The target is the UPF0235 protein CK551_01920 from Planctomycetota.

Target sequence: MPKIALHPDGLVLSIRVQPGARKNSIHGVHDGALKVSVQAAPEDGKANDAIMELLKKSLSIKRNQIEMLSGQTSRNKKILIRELKLEELAQKIHTLI

Starting nanobody, numbered sequentially along the chain: DVQLVESGGGLVQAGGSLGLSCAASGTIGSINIMGWYRQAPGKQREMVATSTSSGTTNYADSAKGRFTISRDNAKNTVYLQMNSLKPEDTAVYYCNYLSFDSRNYLVAYWGQGTQVTVSS

Backbone model:
Amino acid sequence: MPKIALHPDGLVLSIRVQPGARKNSIHGVHDGALKVSVQAAPEDGKANDAIMELLKKSLSIKRNQIEMLSGQTSRNKKILIRELKLEELAQKIHTLI
Amino acid sequence: DVQLVESGGGLVQAGGSLGLSCAASGTIGSINIMGWYRQAPGKQREMVATSTSSGTTNYADSAKGRFTISRDNAKNTVYLQMNSLKPEDTAVYYCNYLSFDSRNYLVAYWGQGTQVTVSS
């Protein structure tokens, strides 16, 4: 099951990224982290942009609600979600996985 | 631990209506999500409708316009009113309770399921 942490400015998701996949998708959980696949290669921030767009679309939230806190060059990333209640984020994620 | 008791399933003619109920008891968190999932024979379990403890609802496309989820937080009970039922709605309907443990992991509890059969 996914872990959702509290942050002064919102909620924190951990994600585990598979770059170079056949399609962009959210497809499960690994050790509390949301498993995310993107087609983009891992270099030059293109994978990070694809991840942010996928999260925006999948969670039905605005891009300015999403910030990458850490892991810009790592498969293990922490994402800040602003202006969303804990139970609302949990509801959205439970539907996706 | 949370225990879920479902009721309201049964046999109904196409175009008919049924109401489902699910009461949660035990260690109830103030922040929780309750809802209904269903599983038809040979198919994967799918979300039908969910409601957060603060009242935010979410519906599957197949349920929109026909089904209404509601809840009574004082009774920790969730209801699903199903109208304009179709044979395709035939499934076991499961109550789901979703909350957080002390490590902030989501924890899901499931009811035993109640059969809904829609005959033509």

Every structure and binding outcome described here was computed, not measured in an experiment.

The first mutant carried Asn58→Thr in the binder's CDR2, where the asparagine only grazed target Gln91 and Thr95. The predicted effect on binding was neutral, and the starting design remained the incumbent. Threonine just brushed Gln91, so one small polar residue had apparently replaced another without engaging the target helix.

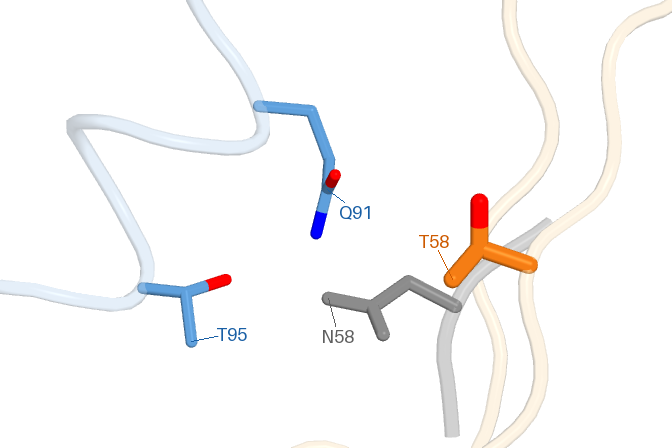
Asn58→Thr beside target Gln91 and Thr95, with the old side chain in gray, the new one in orange and target residues in blue. Each close-up shows one of several predicted models, with close polar atoms joined by dashes; some don't hold up in repeat predictions, and the text doesn't count them.

The same lightly engaged asparagine was next changed by Asn58→Ile. The takeaway was that predicted binding improved greatly, and this mutant became the incumbent. Isoleucine packed against target Gln91. Glutamine has a polar tip but a hydrocarbon stem, and a nonpolar neighbor probably buried that surface better than asparagine or threonine could.

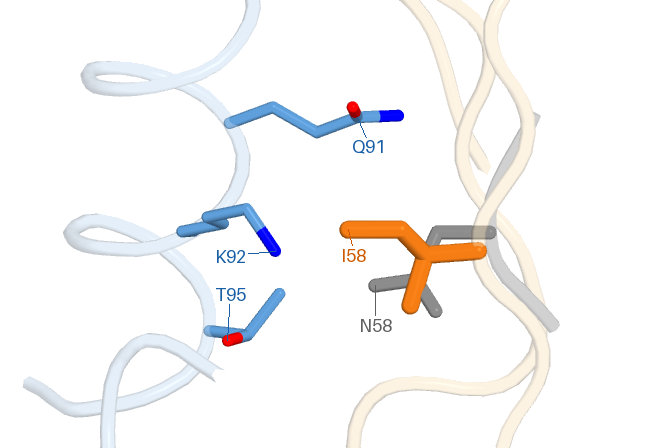
Asn58→Ile with target Gln91, Lys92 and Thr95.

Ile33→Val in CDR1 was paired with Ser54→Asp in CDR2. The isoleucine had rested against target Glu87 and Gln91, and the serine had hydrogen-bonded to Glu87. The mutant's affinity was estimated to be far below the incumbent's. Valine kept the same partners, while aspartate formed a salt bridge with target Lys85 but lay close to Glu87 and Glu88. Repulsion from those glutamates may have outweighed the bridge, although neither substitution was tested alone.

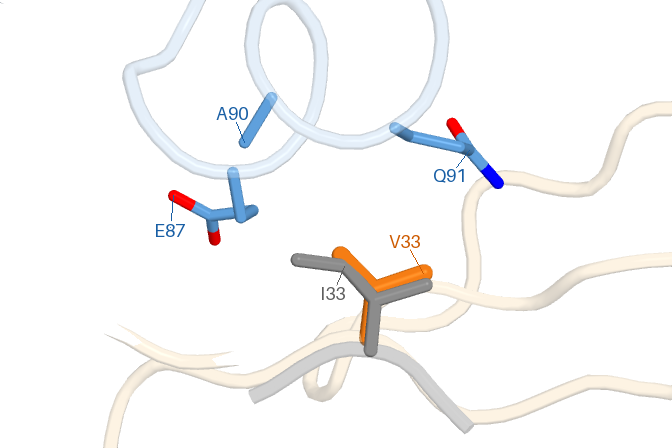
Ile33→Val with target Glu87, Ala90 and Gln91.

Thr56→His and Thr57→Tyr changed neighboring CDR2 residues. Thr56 had packed against and hydrogen-bonded to target Glu88, with a backbone hydrogen bond to Gln91, while Thr57 hardly reached Gln91. The pair made a predicted binder equivalent to the incumbent and was not kept. Histidine preserved the packing and the backbone bond but traded the hydrogen bond to Glu88 for one to Gln91, plausibly an even exchange. Tyrosine stayed peripheral.

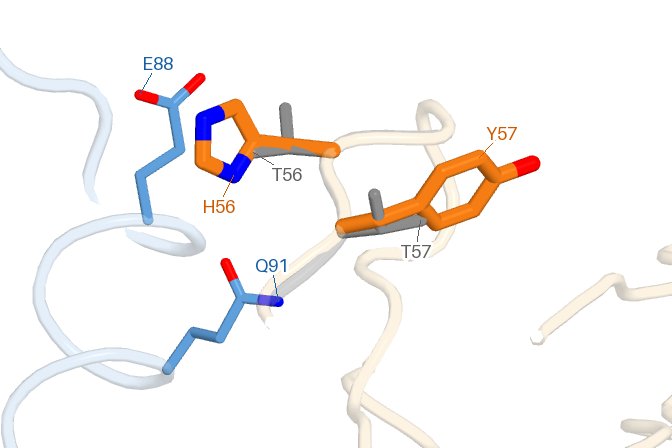
Thr56→His and Thr57→Tyr with target Glu88 and Gln91.

In CDR3, Tyr105→Phe removed the hydroxyl from a ring that lay against target Lys3 and Gly32. The modelled grip neither tightened nor loosened, and tyrosine was retained. Phenylalanine made the same contacts, suggesting that the hydroxyl contributed little.

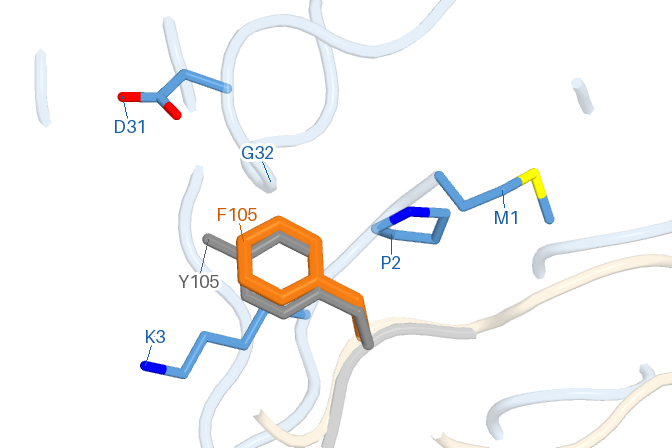
Tyr105→Phe with target Met1, Pro2, Lys3, Asp31 and Gly32.

Ile58→Asp put a charge where the binder's isoleucine packed against target Gln91. On evaluation, this mutant was predicted to bind more weakly than the incumbent. Aspartate made only glancing contact with Gln91 and Thr95, much like the original asparagine. The likely cost was the loss of nonpolar packing.

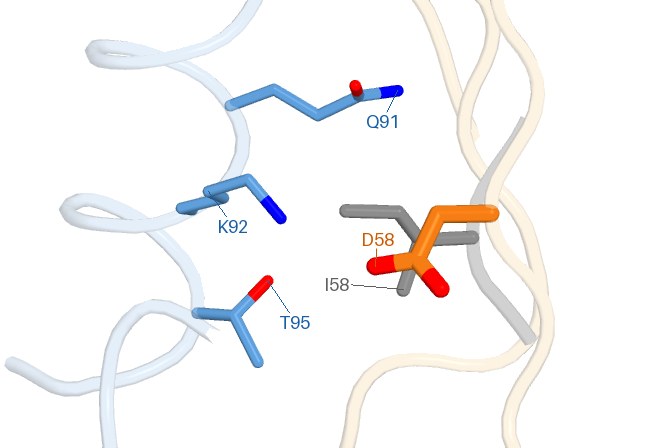
Ile58→Asp with target Gln91, Lys92 and Thr95.

Asn104→Gly removed the side chain of a CDR3 residue whose backbone hydrogen-bonded to that of target Ile4. The computed effect on binding was favorable, and the mutant became the incumbent, now carrying Ile58 and Gly104. The backbone bond survived, binder Leu106 gained packing against Ile4, and binder Trp110 against target His94. Asparagine may have been a poor match beside the nonpolar Ile4, with its removal letting the loop settle.

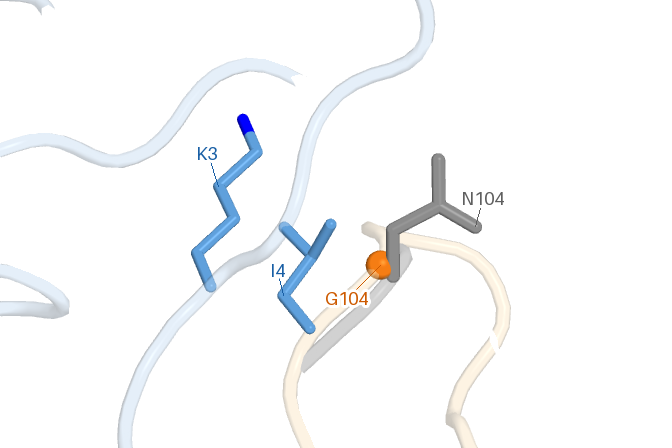
Asn104→Gly with target Lys3 and Ile4.

Leu98→Met was combined with Tyr105→Phe, both in CDR3. The leucine had lain against target Ala90 and His94, and the tyrosine against Lys3 and Gly32. The takeaway was that predicted binding held steady, so neither was adopted. Methionine kept His94 but not Ala90, and phenylalanine kept both of the tyrosine's partners. Binder Phe100 picked up contact with target Ile4 as Leu106 lost it, so these conservative substitutions seemed merely to redistribute the packing.

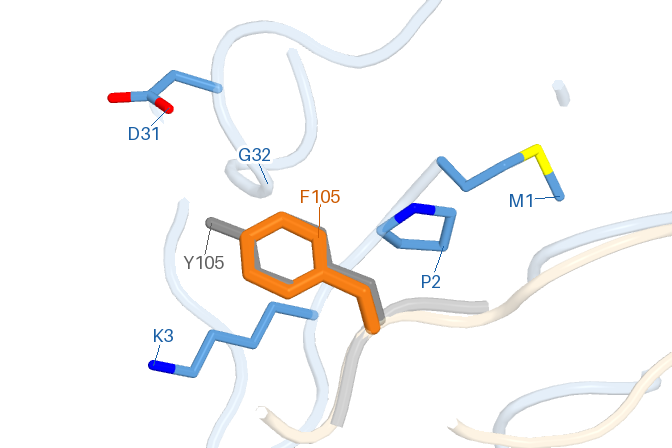
Tyr105→Phe, from the mutant with Leu98→Met, near target Pro2, Lys3 and Gly32.

Another mutant joined Ile58→Pro to Tyr105→Phe, altering the binder residues that packed on target Gln91 and on Lys3 and Gly32, respectively. Its estimated affinity was much lower than the incumbent's. Both new residues kept those contacts, but binder Tyr37 lost its hydrogen bond to target His94, Met47 its packing on target Thr95, and Thr50 its backbone hydrogen bond to Gln91. Proline restricts the backbone and lacks an amide hydrogen, so it may have distorted the strand facing the helix.

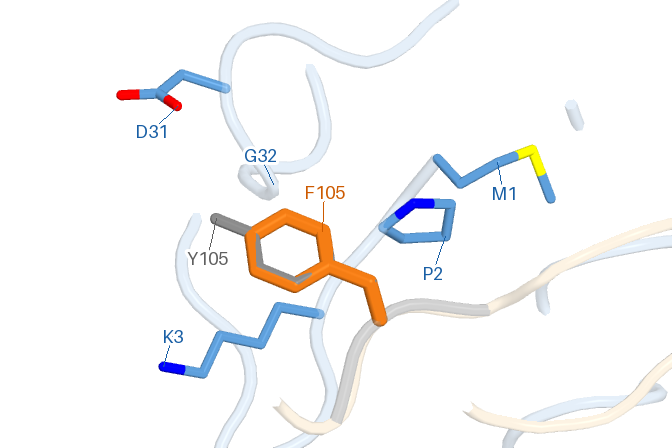
Tyr105→Phe, from the mutant with Ile58→Pro, near target Pro2, Lys3 and Gly32.

Tyr105→Phe was then made alone on the Gly104 incumbent, where the tyrosine still met target Lys3 and Gly32. It gave an equivalent binder in the prediction and was not carried forward. The ring's contacts were unchanged, and this control pointed to proline as the cause of the preceding drop.

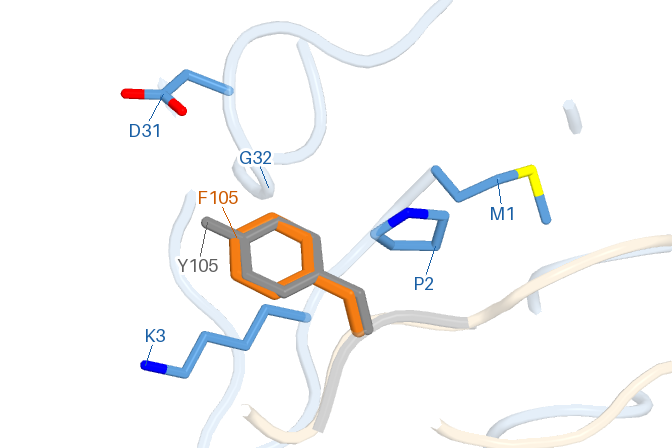
Tyr105→Phe alone, with target Met1, Pro2, Lys3, Asp31 and Gly32.

Ile33→Leu in CDR1 came with Ser51→Asp in CDR2. The isoleucine had packed against target Glu87 and Gln91, whereas the serine only skimmed Gln91. The predicted grip loosened sharply. Leucine no longer reached Glu87, and aspartate remained marginal. Binder Met47 lost its packing on target Thr95, Thr56 its packing on target Glu88, and Thr50 its backbone bond to Gln91. Either the reshaped side chain or the new charge could have unseated this face of the binder.

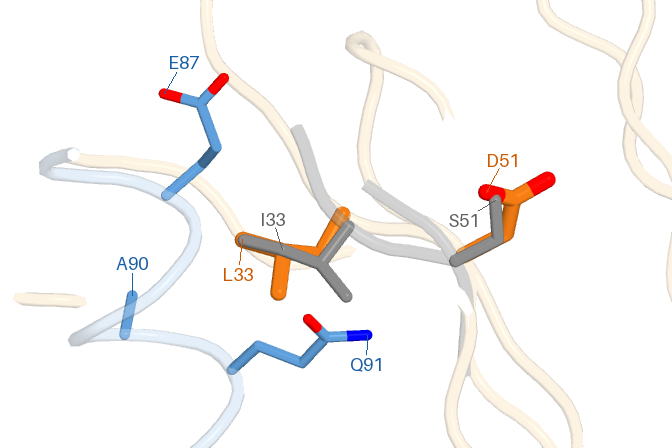
Ile33→Leu and Ser51→Asp with target Glu87, Ala90 and Gln91.

Phe100→Ala and Leu106→Gln altered hydrophobic residues in CDR3. Phe100 had covered target Leu86 and Ala90. Leu106 had nestled among target Met1, Pro2, Ile4 and Ala90, with a backbone-to-backbone hydrogen bond to Pro2. Once evaluated, the mutant was expected to bind far more weakly than the incumbent. Alanine scarcely reached Leu86, and glutamine kept its other neighbors but lost both the packing and the bond with Pro2. Less bulk and more polarity probably suited this greasy patch poorly, though their shares could not be separated.

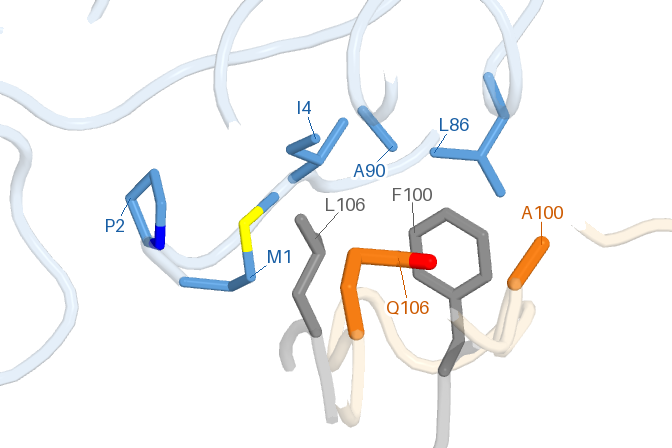
Phe100→Ala and Leu106→Gln with target Met1, Pro2, Ile4, Leu86 and Ala90.

Tyr105→Thr replaced the binder's ring beside target Lys3 and Gly32 with a short, branched side chain. The predicted effect on binding was strongly detrimental. Threonine contacted target Met1 instead, and binder Leu106 slipped off target Ile4. Since phenylalanine had been tolerated, the broad aromatic face was probably what this position needed.

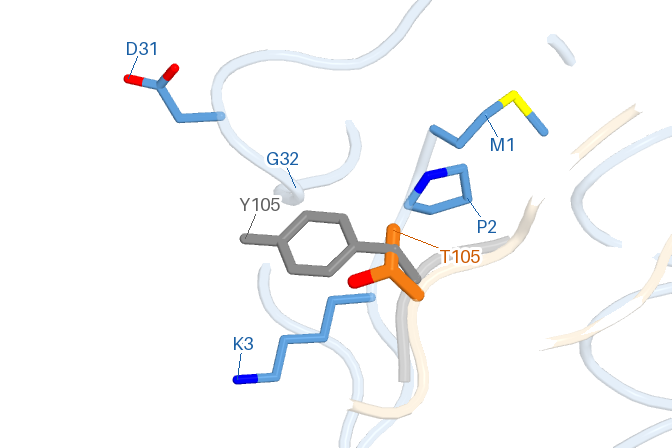
Tyr105→Thr with target Met1, Pro2, Lys3, Asp31 and Gly32.

Gly104→Val restored a side chain at the binder position whose backbone paired with target Ile4. Here the takeaway was that modelled binding deteriorated greatly. The backbone bond remained, but valine added no packing, and the contacts that had arrived with glycine, Leu106 on Ile4 and Trp110 on target His94, disappeared. Valine branches right next to the backbone, which may have hindered the loop from settling.

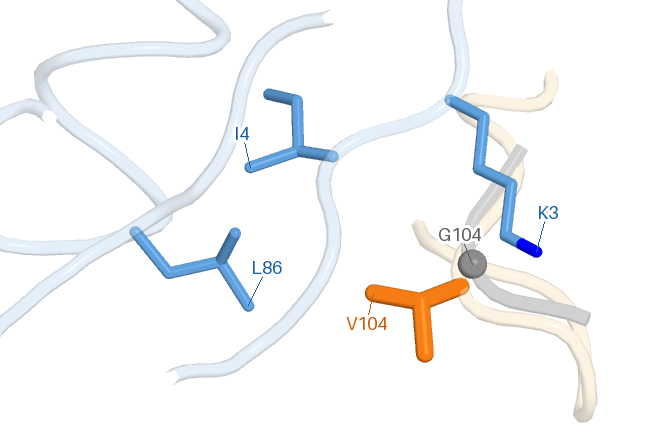
Gly104→Val with target Lys3, Ile4 and Leu86.

Leu106→Gly stripped the side chain from the binder residue that touched target Met1, Pro2, Ile4 and Ala90. Affinity was estimated to fall far below that of the incumbent. Glycine only brushed Met1, the backbone bond to Pro2 vanished, and binder Tyr105 came away from target Gly32. New packing by binder Asn96 on target His94 and Leu98 on Met1 did not compensate. This isolated substitution suggested that leucine anchored CDR3 between the target's N-terminus and its helix.

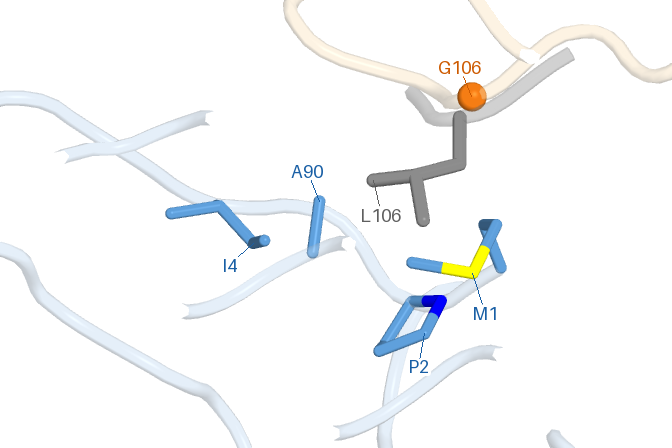
Leu106→Gly with target Met1, Pro2, Ile4 and Ala90.

Phe100→Leu was combined with Gly104→Met in CDR3. The phenylalanine had packed against target Leu86 and Ala90, and the glycine had offered only its backbone bond to Ile4. Together they made a better predicted binder, which became the incumbent. Leucine kept Leu86, while methionine held the backbone bond and packed against target Ile4, Leu6 and Leu86.

CDR1 also gained contacts: Ile31 with target Leu86, Ile33 with target Ala90, and Asn32 through a backbone hydrogen bond to target Glu87. In CDR2, Ser54 lost its bond to Glu87 and Thr56 its packing on target Glu88. Long and unbranched, methionine could plausibly reach a hydrophobic patch that valine could not, perhaps using room freed by the smaller residue at 100. Neither substitution was isolated, so the credit belonged to the pair.

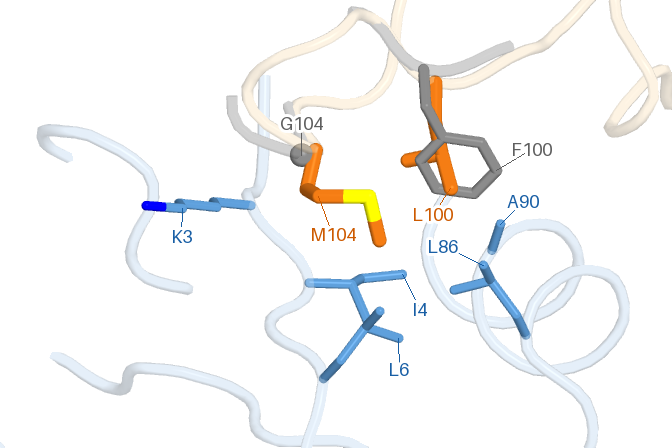
Phe100→Leu and Gly104→Met with target Lys3, Ile4, Leu6, Leu86 and Ala90.

Ile58→Trp in CDR2 was paired with Leu100→Gly in CDR3. In the incumbent, the isoleucine lay against target Gln91 and Lys92, and the leucine against Leu86. The computed grip loosened drastically, and the mutant was set aside. No reliable bound arrangement emerged, so there were no contacts to explain the result. Crowding by tryptophan and a gap left by glycine were both possible.

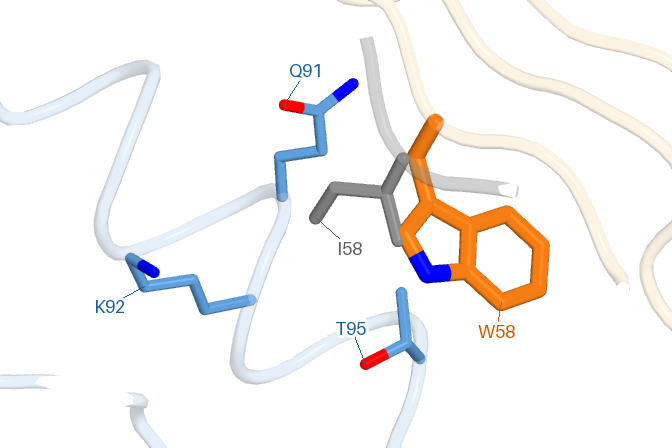
Ile58→Trp with target Gln91, Lys92 and Thr95.

The best design overall carried Asn58→Ile, Phe100→Leu and Asn104→Met, the last reached by way of glycine. It was predicted to bind far better than the starting nanobody, and its interface was modelled with confidence.

Final sequence: DVQLVESGGGLVQAGGSLGLSCAASGTIGSINIMGWYRQAPGKQREMVATSTSSGTTIYADSAKGRFTISRDNAKNTVYLQMNSLKPEDTAVYYCNYLSLDSRMYLVAYWGQGTQVTVSS

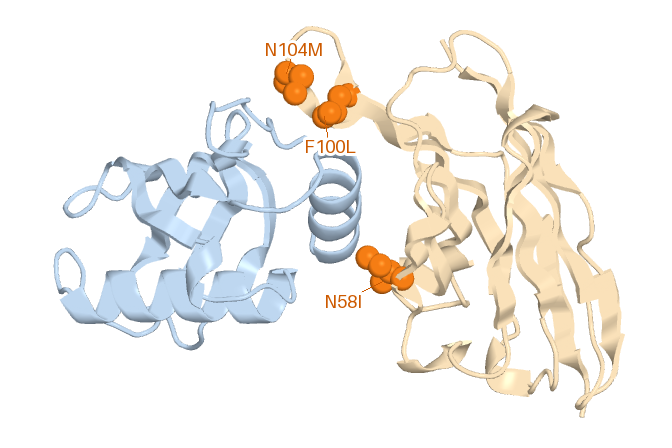
The whole final complex, with the target in pale blue, the binder in pale orange and the side chains that differ from the start as orange spheres.

The predictions favored a binder that held both the target's helix, from Leu86 to Thr95, and its N-terminal stretch. Along the helix, they favored isoleucine at binder position 58 against Gln91 and Lys92. Binder Ile31 and Ile33 added packing, while Asn32, Thr50, Ser53 and Thr56 supplied hydrogen bonds to target Glu87, Glu88 and Gln91 without bringing charge. Binder Tyr37 and Leu98 met target His94, and Met47 met Thr95. At the N-terminal stretch, the predictions favored leucine at binder position 106, an aromatic ring at 105 against target Lys3, and backbone pairing with target Pro2 and Ile4. Methionine at 104 together with leucine at 100 covered the nonpolar patch of target Ile4, Leu6 and Leu86.

The predictions disfavored aspartate or proline at binder position 58, valine at 104, threonine at 105 and glycine at 106. On the weaker evidence of paired substitutions, they also argued against aspartate at 51 or 54, exchanging Ile33 for valine or leucine, glutamine at 106, tryptophan at 58, and shrinking position 100 to alanine or glycine.